Mutating a minibinder against an E. coli fimbrial regulator

The starting design was an 89-residue helical minibinder that laid its second and third helices against a PapB/FocB family fimbrial expression transcriptional regulator from Escherichia coli. All structures and effects on binding described here were computed predictions, and none was measured.

Target: MRQFLFMANDSDRYINAGCMTDVHFEGLVLISSIHSKKTINALREYLVNGISRKDACKKHNVSQGYFSVCLKKVREANNCASKLAAYYYR

Starting design: SEARRRRIRMLNRVKREVNGIMDRLAEEAKETDDKQAILWKADDILKELYPRYDEEIDASGSPNAEEMYNALADIGFDAKKDLKRRVLA

Here is the predicted structure of the unmutated complex.
Amino acid sequence: MRQFLFMANDSDRYINAGCMTDVHFEGLVLISSIHSKKTINALREYLVNGISRKDACKKHNVSQGYFSVCLKKVREANNCASKLAAYYYR
Amino acid sequence: SEARRRRIRMLNRVKREVNGIMDRLAEEAKETDDKQAILWKADDILKELYPRYDEEIDASGSPNAEEMYNALADIGFDAKKDLKRRVLA
């Protein structure tokens, strides 16, 4: 399925399953200060590969509660990056 | 309702537990130069703590489990953000 709203201008509404490329995801993880490898892998399954949050968390043995804490960090990082984007385009 | 009161009691308990942990870590941070290690320790503690909260939510049989996961996540996220400000101030 193609989503023409991959890049969220309002990150809270458009960050969902399968919404970003792996390169985009890796950048957000880097600036989000998430260090748990299993949690990063669960987030990748959800955000890049489109696996449901429940299945991604079960696969990687991550609590859905803690997954949600880290997803909120990724959403915040994406919102910040979106607001800063104008400073890097000509 | 009893379900609503039970939900509120859990949220209040989790907030107390999480903020208490962050307060102790903030005190610990005063005795070390390695502030980042304190922030990582906070992350590790929440990672190990939240599975127990998940078990409570799941055992309750609530049809709104995801809303509860998110409400508890707000508590953890806000507490860590506040700890970061206190530790790096």

The binder's helix 2 ran from the target's His35 across Tyr66 to Ser63. Helix 3 followed the target helix from Gln64 to Glu76 and also reached Arg53. Each mutant was built from, and compared with, the best design so far, called the reference.

1. L46V and K80Y changed a leucine resting on the target's Tyr66 and a lysine close to the like-charged Lys73. The pair was predicted to be very helpful and became the reference. Val46 kept its contact, Tyr80 packed on Lys73, and the binder's Asp43 gained a hydrogen bond to Tyr66. Relief of charge repulsion plausibly contributed, though neither mutation was tried alone.

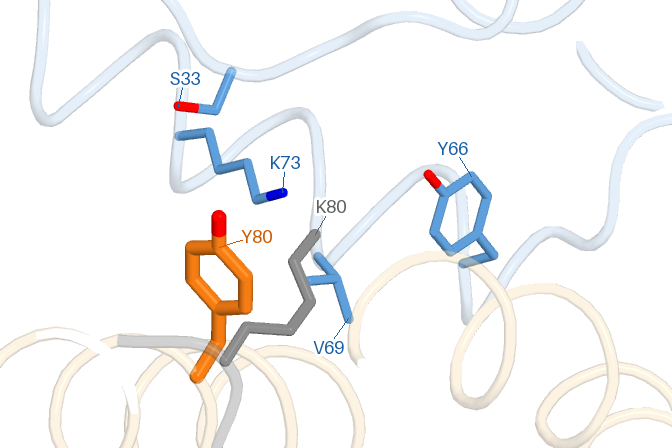
K80Y near the target's Tyr66 and Lys73, with old side chains gray, new ones orange and target residues blue. These views use one predicted model apiece and draw its polar contacts as dashes; a bond that most other predictions lack is treated as absent in the text.

2. K47I, A73M and D74Q replaced a lysine on the target's Tyr66, an alanine against Ser68 and Lys72, and an aspartate salt-bridged to Lys72. The mutant was far inferior by the score. The pose shifted: Ile47 stayed on Tyr66, Met73 lay on Gly65 and Tyr66, and Gln74 had no stable partner. Extra bulk and the lost charge pair may both have hurt.

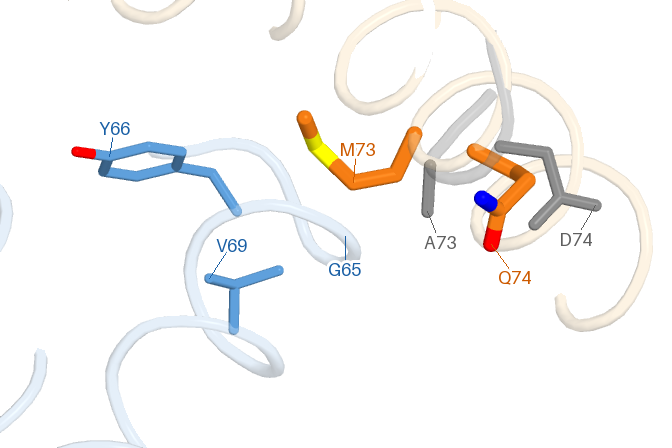
A73M and D74Q by the target's Gly65, Tyr66 and Val69, with the old binder laid onto the new pose.

3. D43N and Y69Q altered an aspartate bonded to the target's Tyr66 and Lys73, and a tyrosine covering Gln64 and Gly65. Together they were predicted to be very harmful. Asn43 left Tyr66 and hydrogen-bonded to Lys73 and the Ser33 backbone, while Gln69 kept the tyrosine's partners. Losing the Tyr66 contact or the aromatic ring might explain it.

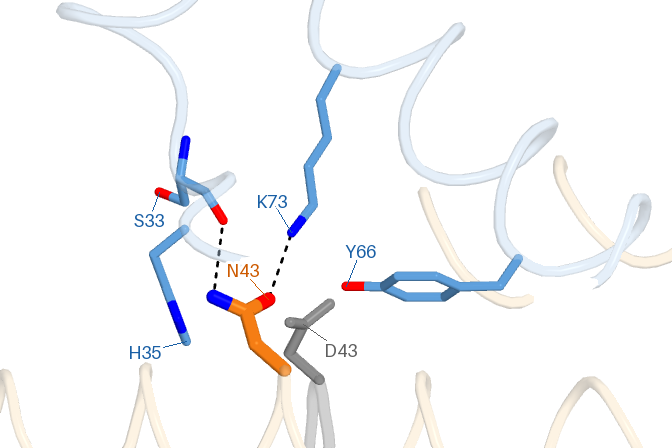
D43N among the target's Ser33, His35, Tyr66 and Lys73.

4. P51V, E66K and K81R changed a proline on the target's Ser63 and the residues salt-bridged to Arg53 and Glu76. By the score, the result was far inferior, with no reliable binding pose. A lysine facing the positive Arg53 was a natural suspect among the three.

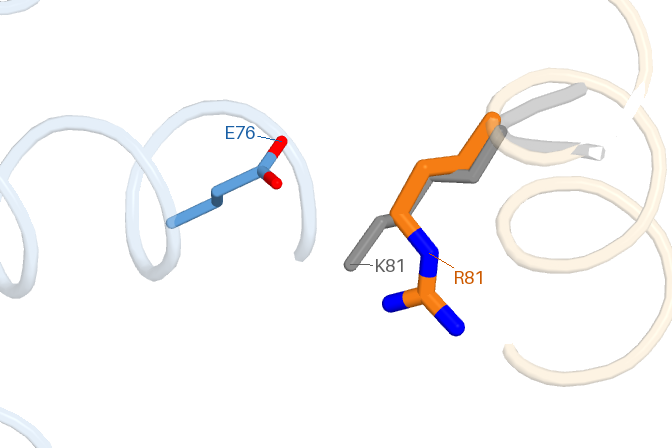
K81R by the target's Glu76, overlaid on the reference pose.

5. W40R and K47E replaced a tryptophan that packed and hydrogen-bonded with the target's His35, and the lysine on Tyr66. This mutant was superior by the score and was carried forward. Arg40 still leaned on His35, while Glu47 kept Tyr66 and added a hydrogen bond to Ser36. That bond, and an acid near the target's Lys38, may have helped.

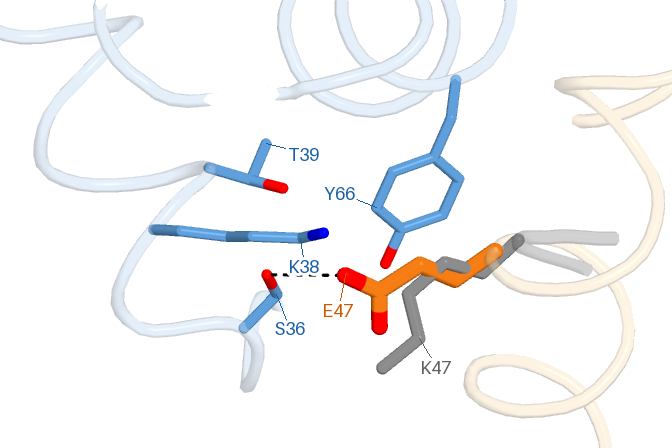
K47E with the target's Ser36, Lys38, Thr39 and Tyr66.

6. D43M, D54E and M68E changed the aspartate touching the target's His35, Tyr66 and Lys73, another bonded to Ser63 and the Gln64 and Gly65 backbone, and a methionine without steady target contact. The set was predicted to be helpful, giving a new reference. Met43 packed across Tyr66, Val69 and Lys73. Glu54 kept the hydrogen bonds and added packing on Gln64, while Glu68 stayed out of the interface. The added packing probably outweighed the aspartate's lost polar bonds at 43.

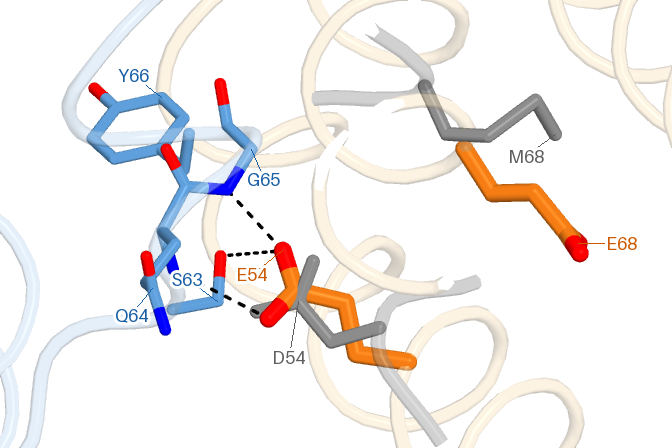
D54E and M68E, with the target's Ser63, Gln64, Gly65 and Tyr66.

7. E54P and Y69F removed the glutamate bonded around the target's Ser63 and the hydroxyl of the tyrosine on Gln64. The prediction was strongly harmful, and no dependable complex emerged. Glu54 had capped the start of a target helix, where exposed backbone NH groups welcome an acid. Proline could not do that and may also have strained the binder's helix.

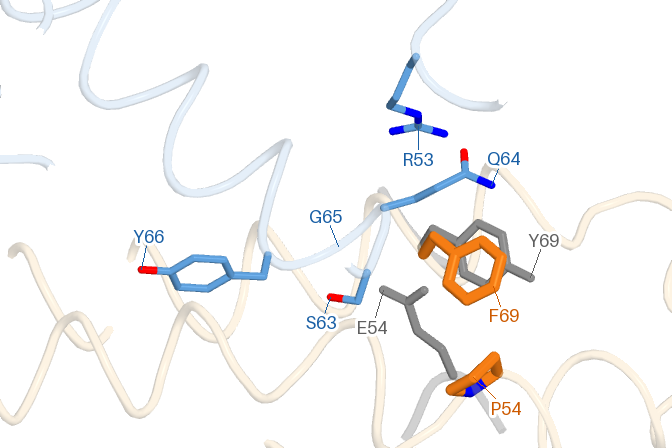
E54P and Y69F near the target's Arg53, Ser63 and Gln64, overlaid on the reference pose.

8. Y50L, E54Q and F77S replaced a tyrosine on the target's Gly65 and Tyr66, the capping glutamate, and a phenylalanine on Lys72 and Lys73. The mutant proved far inferior by the score, and its placement was uncertain. Two rings and a charge had gone at once, so the blame could not be divided.

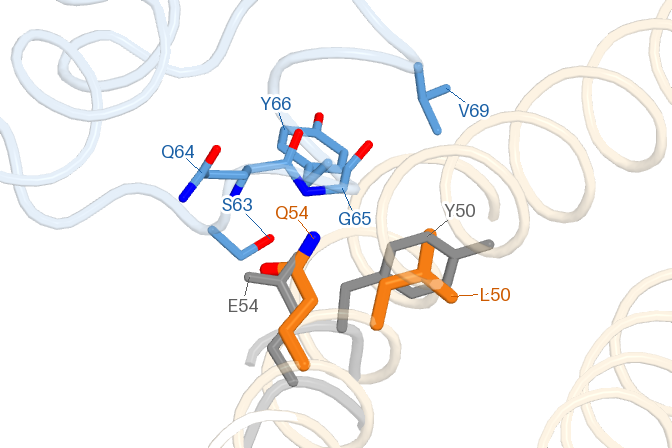
E54Q and Y50L by the target's Ser63, Gly65 and Tyr66, overlaid on the reference pose.

9. R40Y and E54I changed the arginine on the target's His35 and the glutamate at Ser63. They were predicted to be very harmful, leaving no trustworthy pose. Isoleucine cannot accept side-chain hydrogen bonds, and position 40 had accommodated an aromatic before, so E54I seemed the likelier cause.

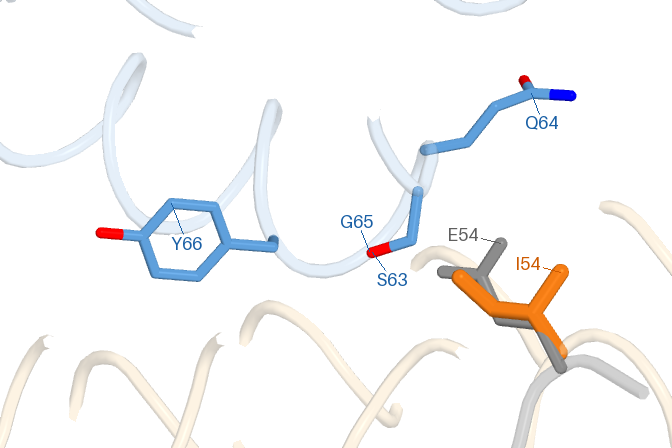
E54I facing the target's Ser63, Gln64 and Gly65, overlaid on the reference pose.

10. E47M and F77W swapped out the glutamate touching the target's Ser36 and Tyr66, and the phenylalanine on Lys72 and Lys73. The score placed this mutant far below the reference, with its docking unresolved. Methionine could not replace the bond to Ser36, and tryptophan may have crowded the target helix.

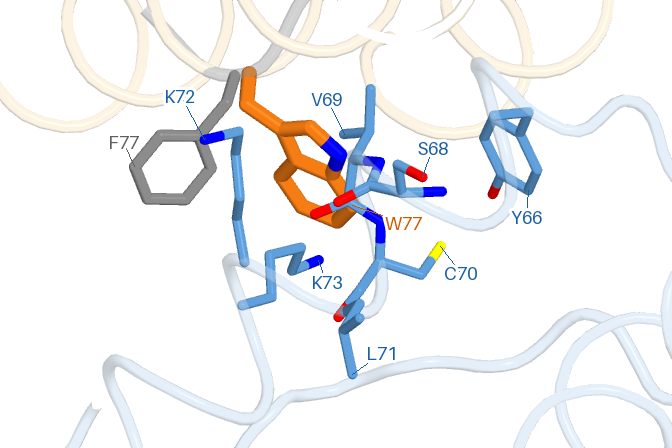
F77W by the target's Val69, Lys72 and Lys73, overlaid on the reference pose.

11. E66D and K81E altered the binder's salt-bridge partners for the target's Arg53 and Glu76. The mutant was inferior by the score. Neither new residue held a steady contact, and the binder's Met43 and Tyr80 lost some packing. Aspartate was probably too short for Arg53, while Glu81 carried the same charge as Glu76.

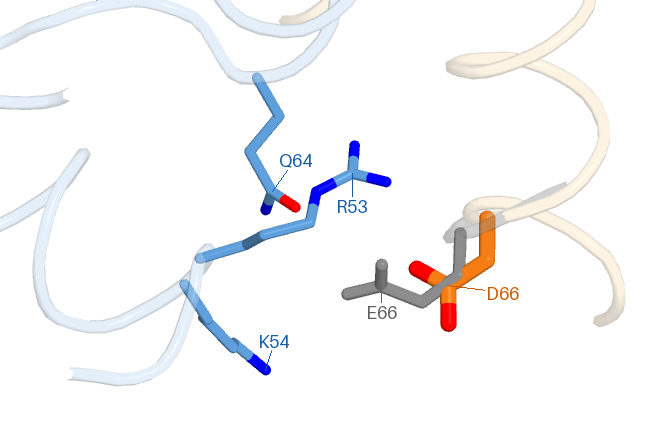
E66D with the target's Arg53, Lys54 and Gln64.

12. Y69E and N70Q changed the tyrosine on the target's Gln64 and an asparagine hydrogen-bonded to Arg53. The effect was predicted to be severely harmful. Glu69 only grazed Gln64, Gln70 merely brushed Lys72, and the binder's Glu66 lost its bridge to Arg53. These neighbors apparently supported one another.

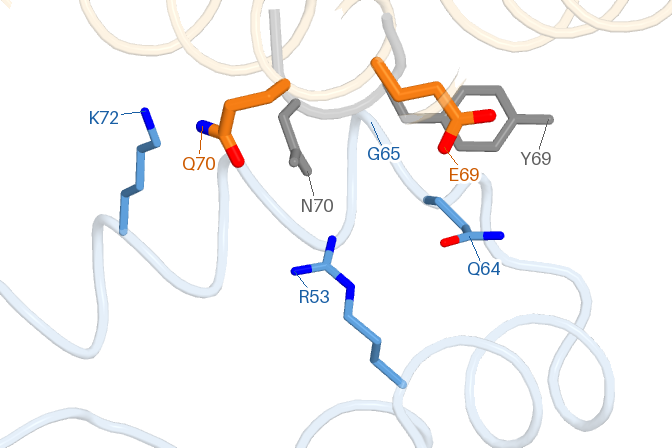
Y69E and N70Q near the target's Arg53, Gln64 and Lys72.

13. R40H, M43V and F77E replaced the arginine on the target's His35, the methionine spanning Tyr66, Val69 and Lys73, and the phenylalanine on Lys72 and Lys73. This combination was far inferior by the score and lacked a credible pose. Valine may have fallen short, and an acid apparently did not make up for the lost packing, despite the nearby lysines.

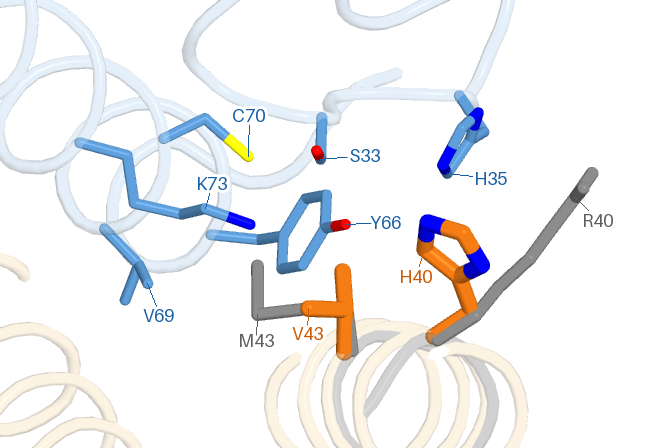
M43V and R40H near the target's His35, Tyr66 and Val69, overlaid on the reference pose.

14. N70F and A73W put large rings in place of the asparagine bonded to the target's Arg53 and the alanine against Ser68. They were predicted to do great harm, and the binder could not be placed reliably. As with Met73 earlier, there was probably too little room.

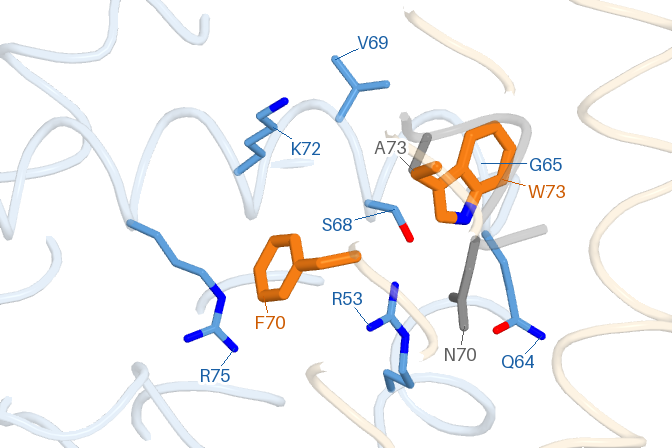
A73W and N70F by the target's Arg53, Ser68 and Lys72.

15. R40M and E47Q neutralized the arginine on the target's His35 and the glutamate on Ser36 and Tyr66. The mutant came out far inferior by the score, without a convincing pose. The former contacts hardly explained so large a drop, since glutamine can still hydrogen-bond and lysine had once served at 47.

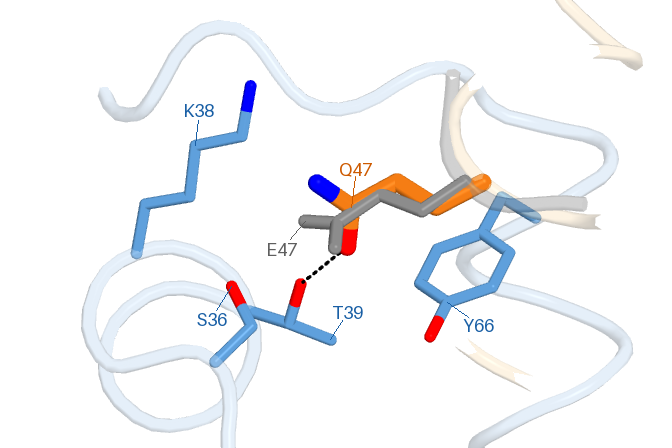
E47Q with the target's Ser36, Lys38, Thr39 and Tyr66.

16. M43R, E54L and L72N changed the methionine on the target's Tyr66, Val69 and Lys73, the capping glutamate, and a leucine that skimmed Val69. A very harmful effect was predicted, and the binding mode was left uncertain. Arg43 may have repelled Lys73, and Leu54 could not cap the target helix.

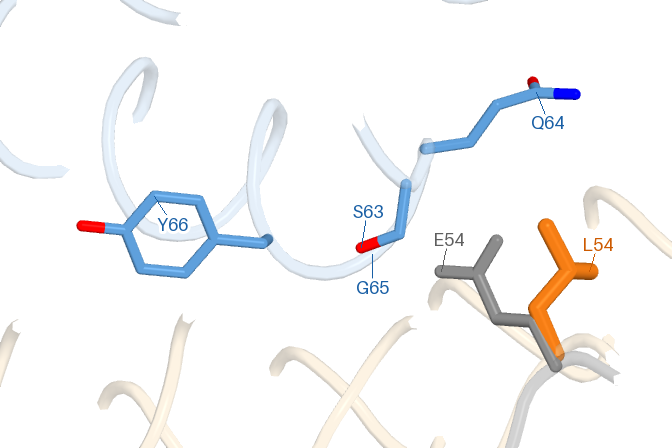
E54L by the target's Ser63, Gln64 and Gly65, overlaid on the reference pose.

17. R40Q and Y50F changed the arginine on the target's His35 and the tyrosine on Gly65 and Tyr66. They were predicted to be harmless, about level with the reference, which was retained. Both new residues kept the old contacts, suggesting that neither the charge at 40 nor the hydroxyl at 50 was essential.

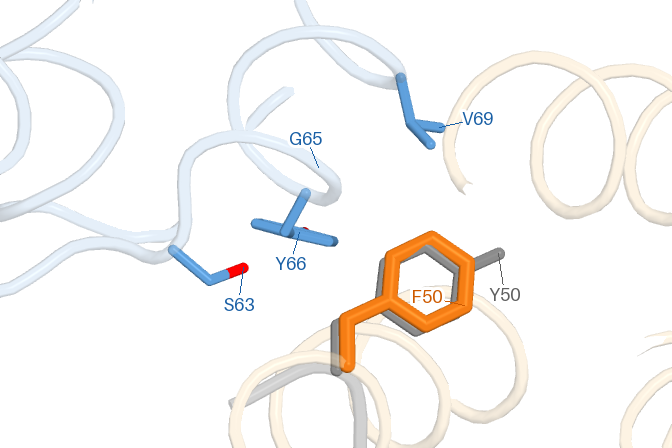
Y50F with the target's Ser63, Gly65, Tyr66 and Val69.

The best design overall was mutant 6, carrying W40R, D43M, L46V, K47E, D54E, M68E and K80Y. It was far superior to the start by the score, and its interface was predicted with confidence.

Final design: SEARRRRIRMLNRVKREVNGIMDRLAEEAKETDDKQAILRKAMDIVEELYPRYEEEIDASGSPNAEEEYNALADIGFDAYKDLKRRVLA

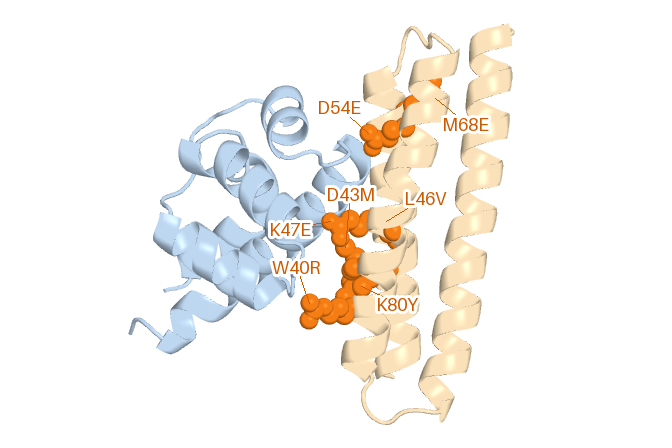
The final complex, with the target pale blue, the binder pale orange and side chains that differ from the start as orange spheres.

Although mutations were never tested singly, the predictions favored a consistent arrangement. On the binder's helix 2, Met43, Val46 and an aromatic ring at 50 packed around the target's Tyr66, with Glu47 reaching Ser36. Position 54 suited an acid able to bond to the target's Ser63 and the following backbone. Position 40 accepted arginine or glutamine against His35.

On helix 3, the predictions favored Tyr69 on the target's Gln64, a small Ala73 against Ser68, and rings at 77 and 80 along the Lys72 and Lys73 stretch. The binder's Glu66 and Asn70 held the target's Arg53, while Asp74 paired with Lys72 and Lys81 with Glu76. The changes to avoid, by these predictions, were losing the acid at 54, neutralizing Glu47, adding bulk at 70 or 73, replacing Tyr69 or Phe77, and setting like charges face to face.